Client: A helical tryptophan, between a glycine and an isoleucine, stands out at this site. The target is the Transposase Tn5 dimerisation domain-containing protein from Lujinxingia vulgaris, possibly just one domain of it.

The target sequence is: MVAWNLLVIRYLGRNHEDVEASGWITPAQLAILRMKRPKIMKRKATAGRIMAAVASLGGHIKNNGPAGWQVLGRGWAHLLELEQGFLIAKQMMEEM

The starting nanobody is: QVKLQQSGGGLVQPGGSLRLSCAASESISSNNAMGWYRQAPGNQRELVATINSGGRTAYADSVKGRFTISRDNAKNTVYLQMNNLEPGDTAVYYCNLLTADRGLHLNEYWGQGTQVTVSS

In silico complex, binder last:
Amino acid sequence: MVAWNLLVIRYLGRNHEDVEASGWITPAQLAILRMKRPKIMKRKATAGRIMAAVASLGGHIKNNGPAGWQVLGRGWAHLLELEQGFLIAKQMMEEM
Amino acid sequence: QVKLQQSGGGLVQPGGSLRLSCAASESISSNNAMGWYRQAPGNQRELVATINSGGRTAYADSVKGRFTISRDNAKNTVYLQMNNLEPGDTAVYYCNLLTADRGLHLNEYWGQGTQVTVSS
């Protein structure tokens, strides 16, 4: 379950990089990627940009060639941790 | 050994509508994505729309607002409602299914193709 959306993002990012793909991630995940990697995400959330932003969160450096599965997996895990923290904080603020 | 059976194509005038269907031969028990690609003569196959098992969608810019992908999980079927068709939508449309096993290997399945022709 954890990896499914990453598998699809990687498939689309490799094969259909210009397709708008924000529908494959949650609104919180999209917001986090835009906040953490604005130079990669820009305005239109294409599959290629989402994949590149996730890879960057996992430590990918563009000069090292294409991002591999391990760096994408690390970046995805980091994104999920950030999302969990964001949602918990939002819920606490709404309950106050 | 999932097989995808497509139906619904045909000839239509500009501005018309068609609905494509694609049924999987068996139930898919895990996360999956279904979608539609198209290929016009002389062009590469391009993504039209996708929908995951949770209902999230993505569309090519050229069809956004005119095409709607949906799925019926009970029938293992994905649909593409195509409205306001243009001659540029003429292509063979292919259904696609992506699944993953426990080893995070992505499996791809393809339908046989359905001709859509938009002609005045």
């Amino acid at each position: 379950m954890v990896a499914w959306n990453l598998l699809v993002i990687r498939y689309l990012g490799r094969n259909h990089e210009d397709v708008e793909a924000s529908g494959w991630i949650t609104p919180a995940q999209l917001a986090i990627l835009r906040m953490k990697r604005p130079k990669i995400m820009k305005r239109k959330a294409t599959a290629g940009r989402i994949m590149a932003a996730v890879a960057s969160l996992g430590g990918h450096i563009k000069n090292n060639g294409p991002a591999g599965w391990q760096v994408l997996g690390r970046g995805w895990a980091h994104l999920l941790e950030l999302e969990q923290g964001f949602l918990i904080a939002k819920q606490m603020m709404e309950e106050m | 050994q999932v097989k995808l059976q497509q139906s619904g194509g045909g000839l239509v005038q500009p501005g018309g509508s068609l609905r494509l269907s694609c049924a999987a031969s068996e139930s898919i028990s895990s996360n999956n994505a279904m979608g539609w690609y198209r290929q016009a003569p002389g062009n590469q196959r391009e993504l039209v729309a996708t929908i995951n098992s949770g209902g999230r969608t993505a569309y090519a810019d050229s069809v956004k607002g005119r095409f709607t992908i949906s799925r019926d999980n009970a029938k293992n079927t994905v649909y593409l409602q195509m409205n306001n068709l243009e001659p540029g939508d003429t292509a063979v449309y292919y259904c696609n299914l992506l699944t993953a096993d426990r080893g995070l290997h992505l499996n791809e399945y393809w339908g046989q193709g359905t001709q859509v022709t938009v002609s005045s």

Consultant: All structures and outcomes here are computed, and none is measured in an assay. Numbering runs sequentially along each chain, without an antibody scheme. Substitutions are always in the nanobody, which starts without a reliable pose on the target.

Client: What do N32G in CDR1 and A58T in CDR2 do?

Consultant: The predicted effect is negative. Neither the start nor this variant docks convincingly, so contacts cannot explain why.

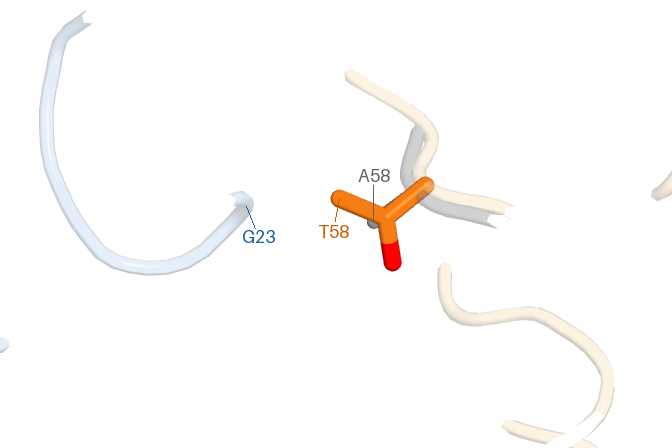
A58T near target Gly23, with the old binder laid onto the new pose; old side chains are gray, new ones orange and target residues blue. Each close-up shows one of several predicted models, with close polar atoms joined by dashes; the description keeps to bonds found in a majority of the models.

Client: And N31G with Y59L?

Consultant: Computed binding goes down. Both side chains shrink, but the pose stays too uncertain to interpret.

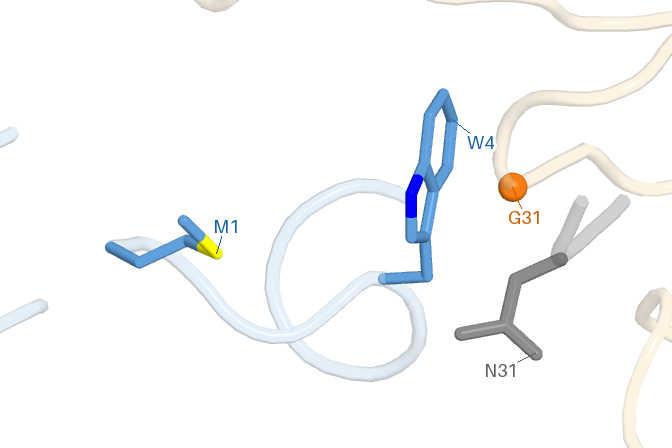
N31G with target Met1 and Trp4.

Client: How about Y59F, plus L98T and L106M in CDR3?

Consultant: This is a poorer predicted binder than the start, again without a dependable pose.

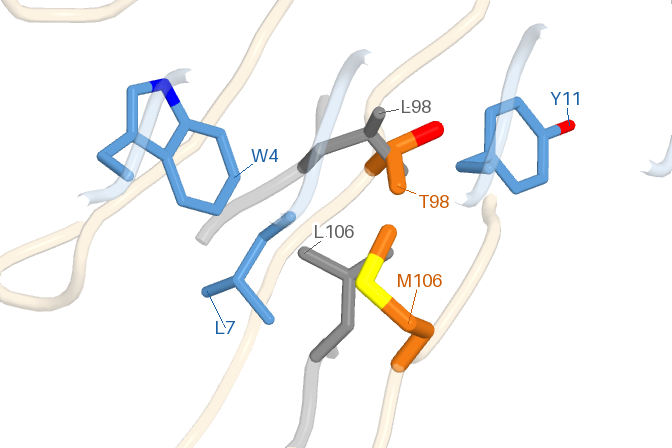
L106M and L98T with target Trp4, Leu7 and Tyr11.

Client: What comes of N31D, N32D and L106Y?

Consultant: Predicted affinity is lower. Two negative charges and an aromatic ring leave the docking unresolved, so the start remains the best design so far.

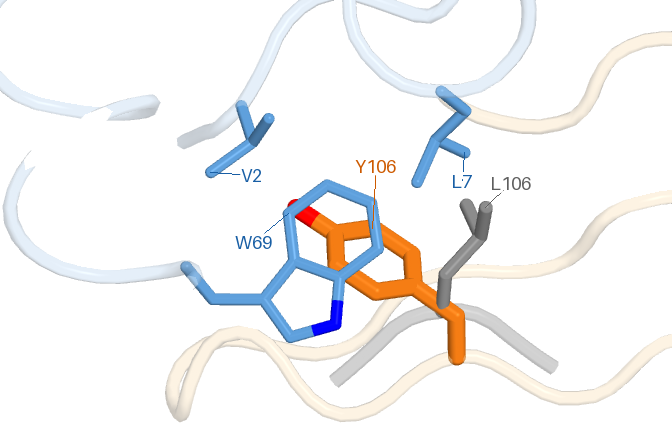
L106Y with target Val2, Leu7 and Trp69, the old binder laid onto the new pose.

Client: And R56Y with Y59W, both in CDR2?

Consultant: Computed binding goes up, and both are carried forward. A credible pose appears, with Tyr56 against target Asn5 and Trp24, and Trp59 hydrogen bonding to target Glu20, backbone to backbone. The larger aromatic surfaces may help seat the loop, though their contributions cannot be separated.

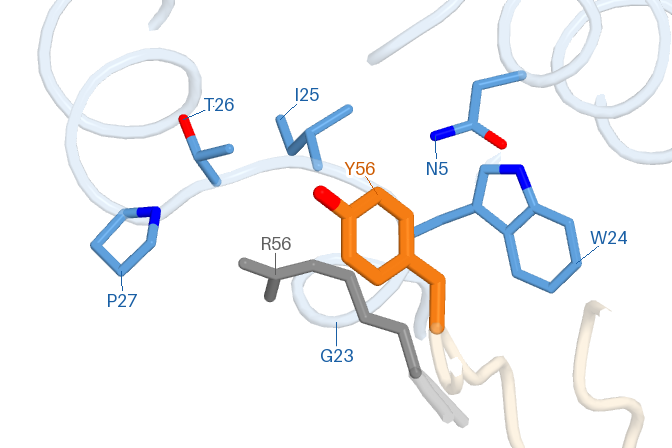
R56Y with target Asn5, Trp24 and Ile25.

Client: From there, what about W59Y and L104G?

Consultant: The predicted effect is negative. Tyr59 loses the backbone bond and only grazes target Glu20. In CDR3, Leu104 rests on target Trp69, whereas glycine, with no side chain, just brushes target Leu7. Either loss could matter.

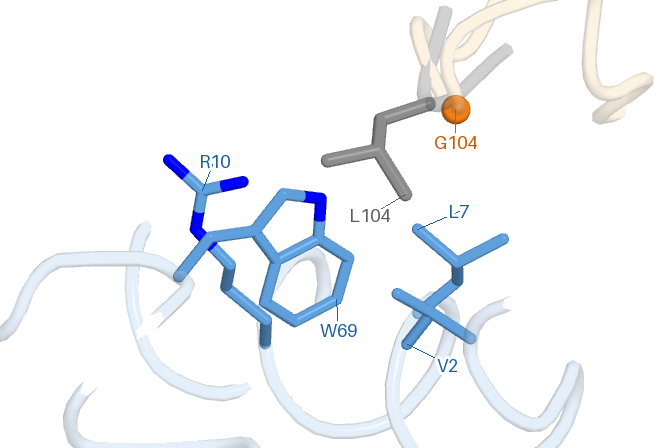
L104G with target Leu7, Arg10 and Trp69.

Client: What does L106R do alone?

Consultant: Predicted affinity is far lower. Leu106 lies against target Trp4, Leu7 and Tyr11, and with arginine there is no reliable pose. This hydrophobic patch probably tolerates a charge poorly.

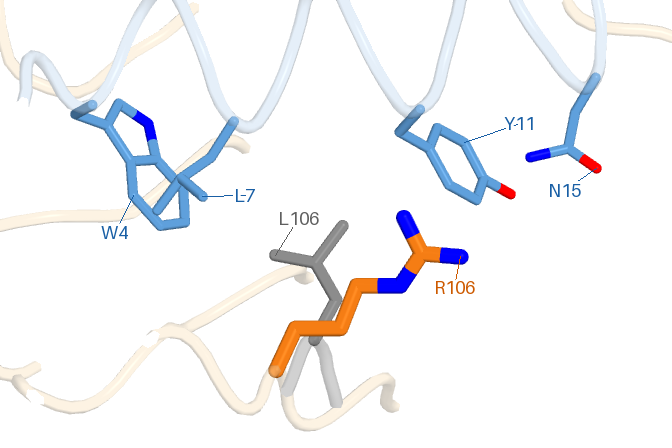
L106R with target Trp4, Leu7 and Tyr11.

Client: And N52R with A58N, in CDR2?

Consultant: Computed binding goes down. Asn52 hydrogen bonds to target Asn5 and touches target Trp24, while Ala58 fits against target Ala21. With both enlarged, the pose becomes uncertain, perhaps through crowding.

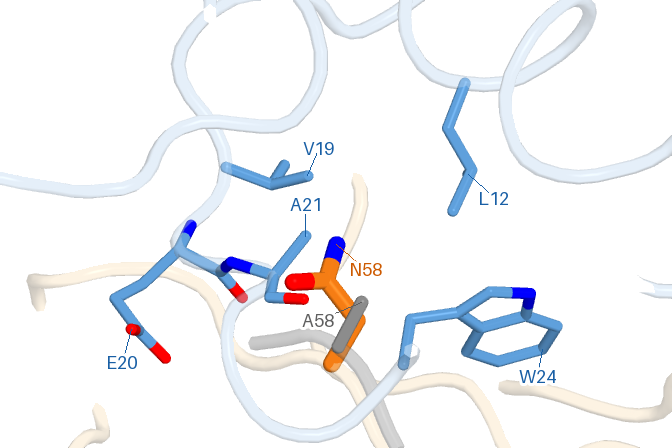
A58N with target Glu20, Ala21 and Trp24, the variant laid onto the earlier design's pose.

Client: How does L98Y fare?

Consultant: It makes a much poorer predicted binder. Leu98 nestles against target Tyr11, and the variant no longer docks convincingly. A rigid, larger ring may not fit where leucine does.

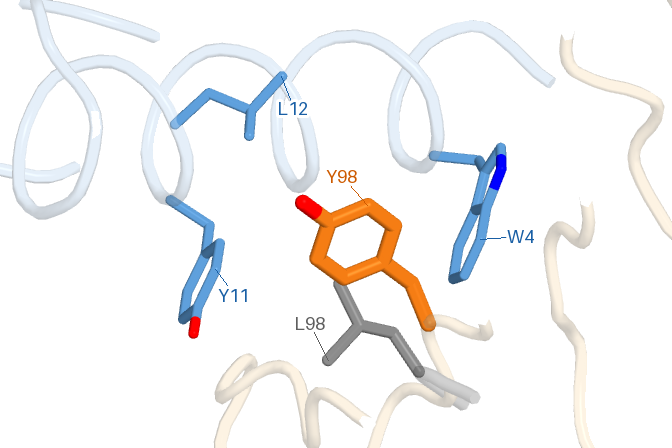
L98Y with target Trp4, Tyr11 and Leu12.

Client: What about A100N, in CDR3?

Consultant: The predicted effect is positive, making this the best design so far. Ala100 touches target Trp4, and asparagine reaches target Leu7 too. Binder Leu104 also gains contact with that leucine and a backbone hydrogen bond to target Arg10, suggesting that the loop settles closer.

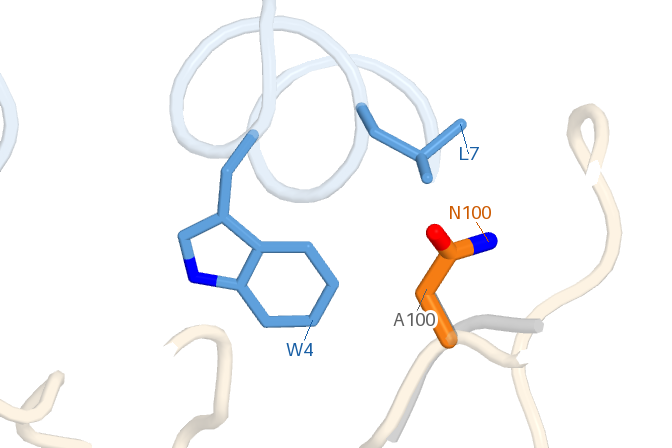
A100N with target Trp4 and Leu7.

Client: And Y56F with G103A?

Consultant: Computed binding goes down sharply. Without the hydroxyl, Phe56 keeps target Trp24 and Ile25 but trades Asn5 for Thr26. Ala103 loses glycine's faint touch on target Leu7, and Leu104 gives up both its new contacts. Glycine's flexibility may matter to CDR3, but neither substitution is isolated.

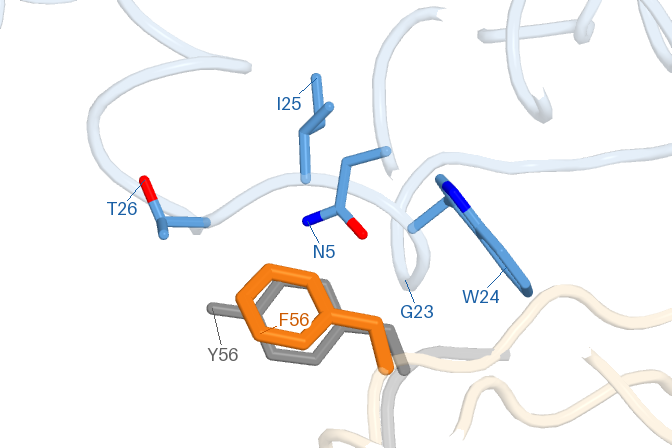
Y56F with target Asn5, Trp24, Ile25 and Thr26.

Client: What happens with N32L and Y56R?

Consultant: Predicted affinity is higher, and both are kept. Asn32 offers a backbone hydrogen bond to target Trp4, whereas leucine covers the hydrophobic trio of target Trp4, Leu7 and Val8. Arg56 replaces tyrosine's packing on target Asn5 and Ile25 with hydrogen bonds to the backbone of target Gly23 and Ile25, while lying against Trp24 and Thr26. These gains seem to outweigh lost contacts from binder Asn31 and Leu106 to target Trp4, and from binder Asp61 to target Lys44.

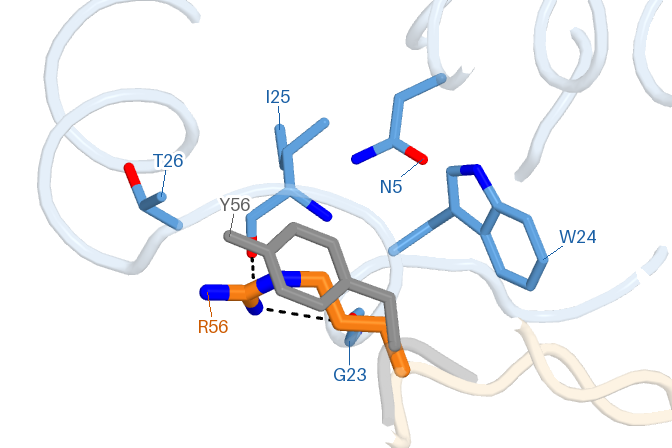
Y56R with target Gly23, Trp24, Ile25 and Thr26.

Client: And N52Y with L106I?

Consultant: The predicted effect is strongly negative. Asn52's bond to target Asn5 and Leu106's contacts with target Leu7 and Tyr11 give way to an unresolved pose. Tyrosine may be too bulky at 52, though this pair cannot establish that.

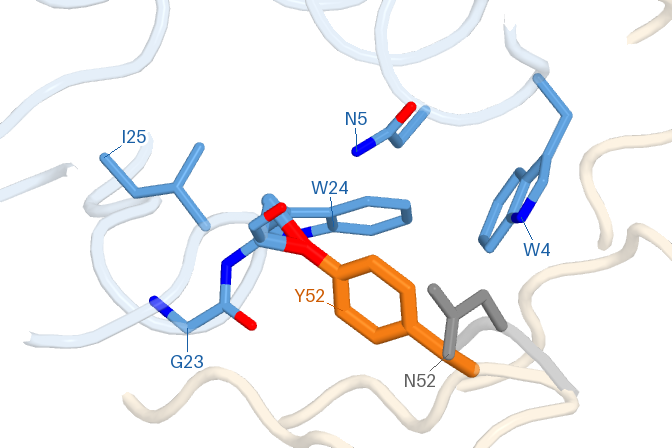
N52Y with target Asn5 and Trp24.

Client: How about L32N with E108D?

Consultant: This variant is a poorer predicted binder. Asn32 gives up leucine's hydrophobic contacts and scarcely reaches target Trp4. In CDR3, Glu108 hydrogen bonds to target Tyr11, but aspartate, one carbon shorter, makes no lasting contact. Leu104 also loses its bond to target Arg10, and a few new contacts with target Val2 and Trp4 apparently fail to compensate.

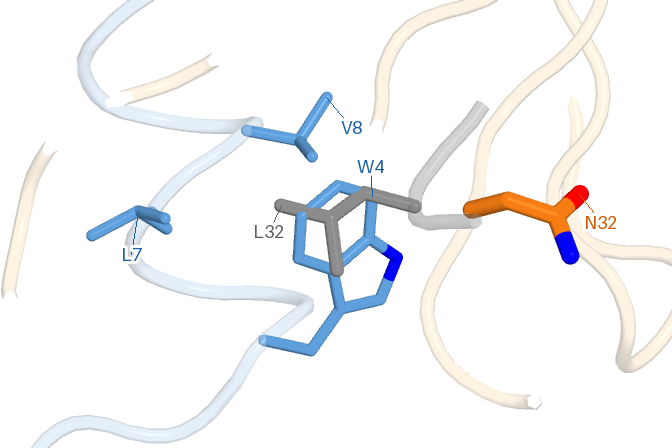
L32N with target Trp4, Leu7 and Val8.

Client: What do G54D and N100A do?

Consultant: Computed binding goes up, so both are carried forward. The contacts do not explain it. Position 54 in CDR2 has no steady partner before or after, Ala100 touches target Leu7 less than asparagine does, and Leu104 loses its bond to target Arg10.

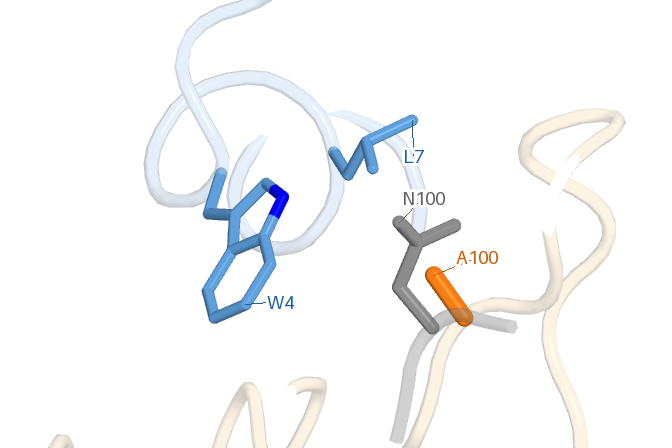
N100A with target Trp4 and Leu7.

Client: And T50Y, L104Y and L106I together?

Consultant: The variant is a better predicted binder and becomes the best design so far. In CDR2, Tyr50 keeps threonine's contacts with target Leu12 and Trp24 and adds Tyr11, plausibly filling space between the aromatics. Tyr104 lets go of target Val2, retains Leu7 and Trp69, and restores the backbone bond to Arg10. Ile106 keeps target Tyr11 but drops Leu7. The credit cannot be divided, although isoleucine is evidently acceptable in this setting.

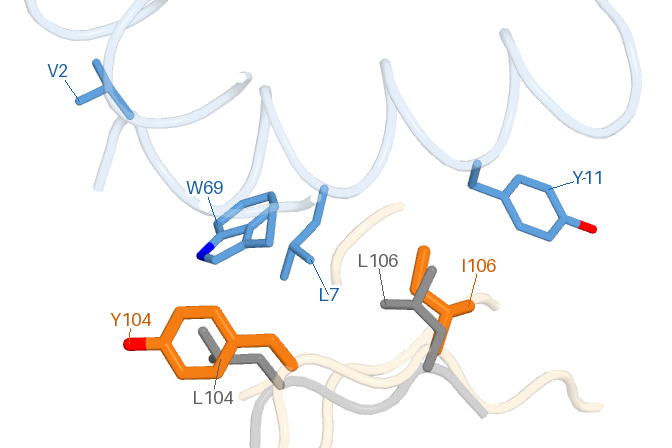
L104Y and L106I with target Val2, Leu7, Tyr11 and Trp69.

Client: What about N52Y with A58M?

Consultant: Predicted affinity is much lower. The small residues facing target Asn5, Trp24 and Ala21 both grow, and no trustworthy pose remains. Both variants containing Tyr52 lose their pose, which suggests limited room there.

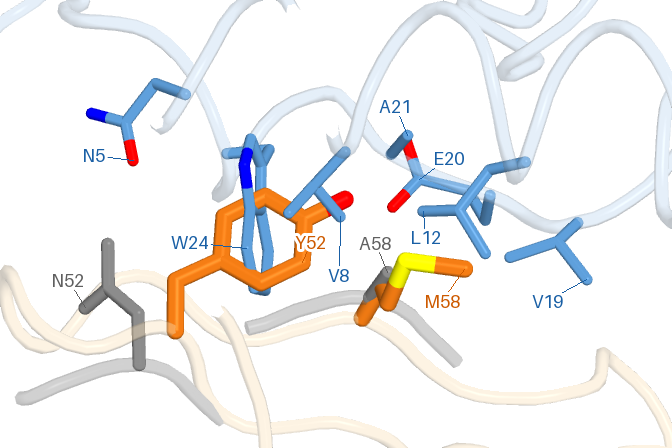
A58M and N52Y with target Asn5, Ala21 and Trp24, the variant laid onto the earlier design's pose.

Client: And S30P with N52T?

Consultant: Computed binding goes down steeply. In CDR1, proline touches target Trp4 just as serine does. Thr52 stays against target Trp24 but lacks the hydrogen bond to Asn5. Binder Arg56 shifts its backbone partner from target Ile25 to Trp24 and leaves Thr26, while binder Tyr104 picks up target Trp4. Asparagine's amide may be important, though proline's rigidity could also contribute.

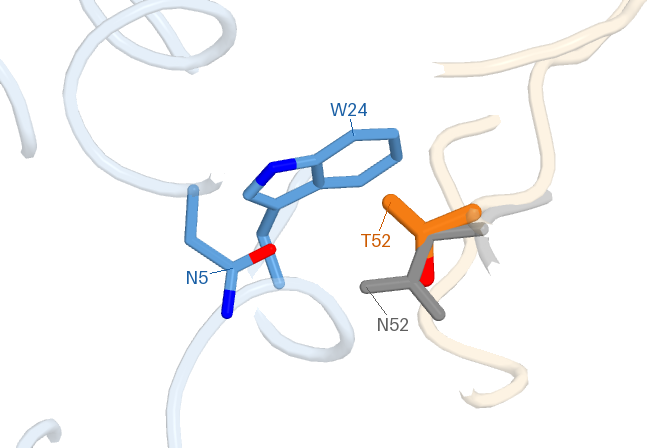
N52T with target Asn5 and Trp24.

Client: What comes of A58T, W59Y and N107S?

Consultant: The predicted effect is negative, and large. Thr58 exchanges contact with target Ala21 for Trp24 and a hydrogen bond to the Glu20 backbone. Tyr59 loses its own backbone bond, only skimming target Val19 and Glu20, and position 107 has no steady contact either way. Arg56 gains a bond to target Gly23 but leaves Thr26, while binder Ser30 and Ala33 come away from target Trp4 and Trp24, respectively. New hydrogen bonds seem not to offset the disturbed fit.

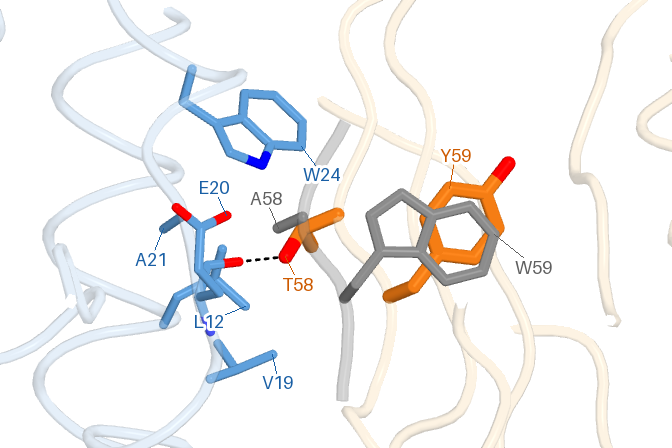
A58T and W59Y with target Val19, Glu20, Ala21 and Trp24.

Client: Which design is best overall?

Consultant: The one reached with T50Y, L104Y and L106I, which also carries N32L, G54D and Y59W. Its predicted affinity is far higher than the start's, and its modelled interface is confident.

Its sequence is: QVKLQQSGGGLVQPGGSLRLSCAASESISSNLAMGWYRQAPGNQRELVAYINSDGRTAWADSVKGRFTISRDNAKNTVYLQMNNLEPGDTAVYYCNLLTADRGYHINEYWGQGTQVTVSS

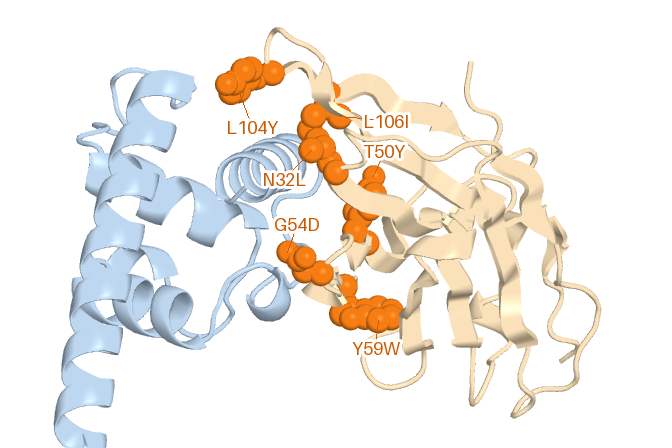
The final complex, with the target pale blue, the binder pale orange and side chains that differ from the start as orange spheres.

Client: So what does this target want from a binder?

Consultant: The predictions favor hydrophobic cover for its helices, edged with hydrogen bonds. Binder Leu32 covers target Trp4, Leu7 and Val8, and Tyr104 spans target Leu7 and Trp69. Target Tyr11 takes aliphatic side chains at binder 98 and 106, an aromatic at 50, and hydrogen bonds from Glu108 and framework Tyr37.

Around target Trp24, they favor binder Ala33, Tyr50, a compact Asn52 bonding to target Asn5, and a long Arg56 reaching the target backbone. A small Ala58 sits between two backbone bonds, from binder Thr57 to target Trp24 and from Trp59 to target Glu20. That second bond weakens to a graze in both docked variants with tyrosine at 59. In the framework, Tyr37 and Leu47 meet target His16, while Asp61 and Lys64 form salt bridges with target Lys44 and Glu20.

The clearest things to avoid are arginine at 106 and tyrosine at 98. On evidence from combined substitutions only, the predictions also disfavor replacing Asn52, enlarging Ala58 or Gly103, and shortening the side chains at 104 or 108.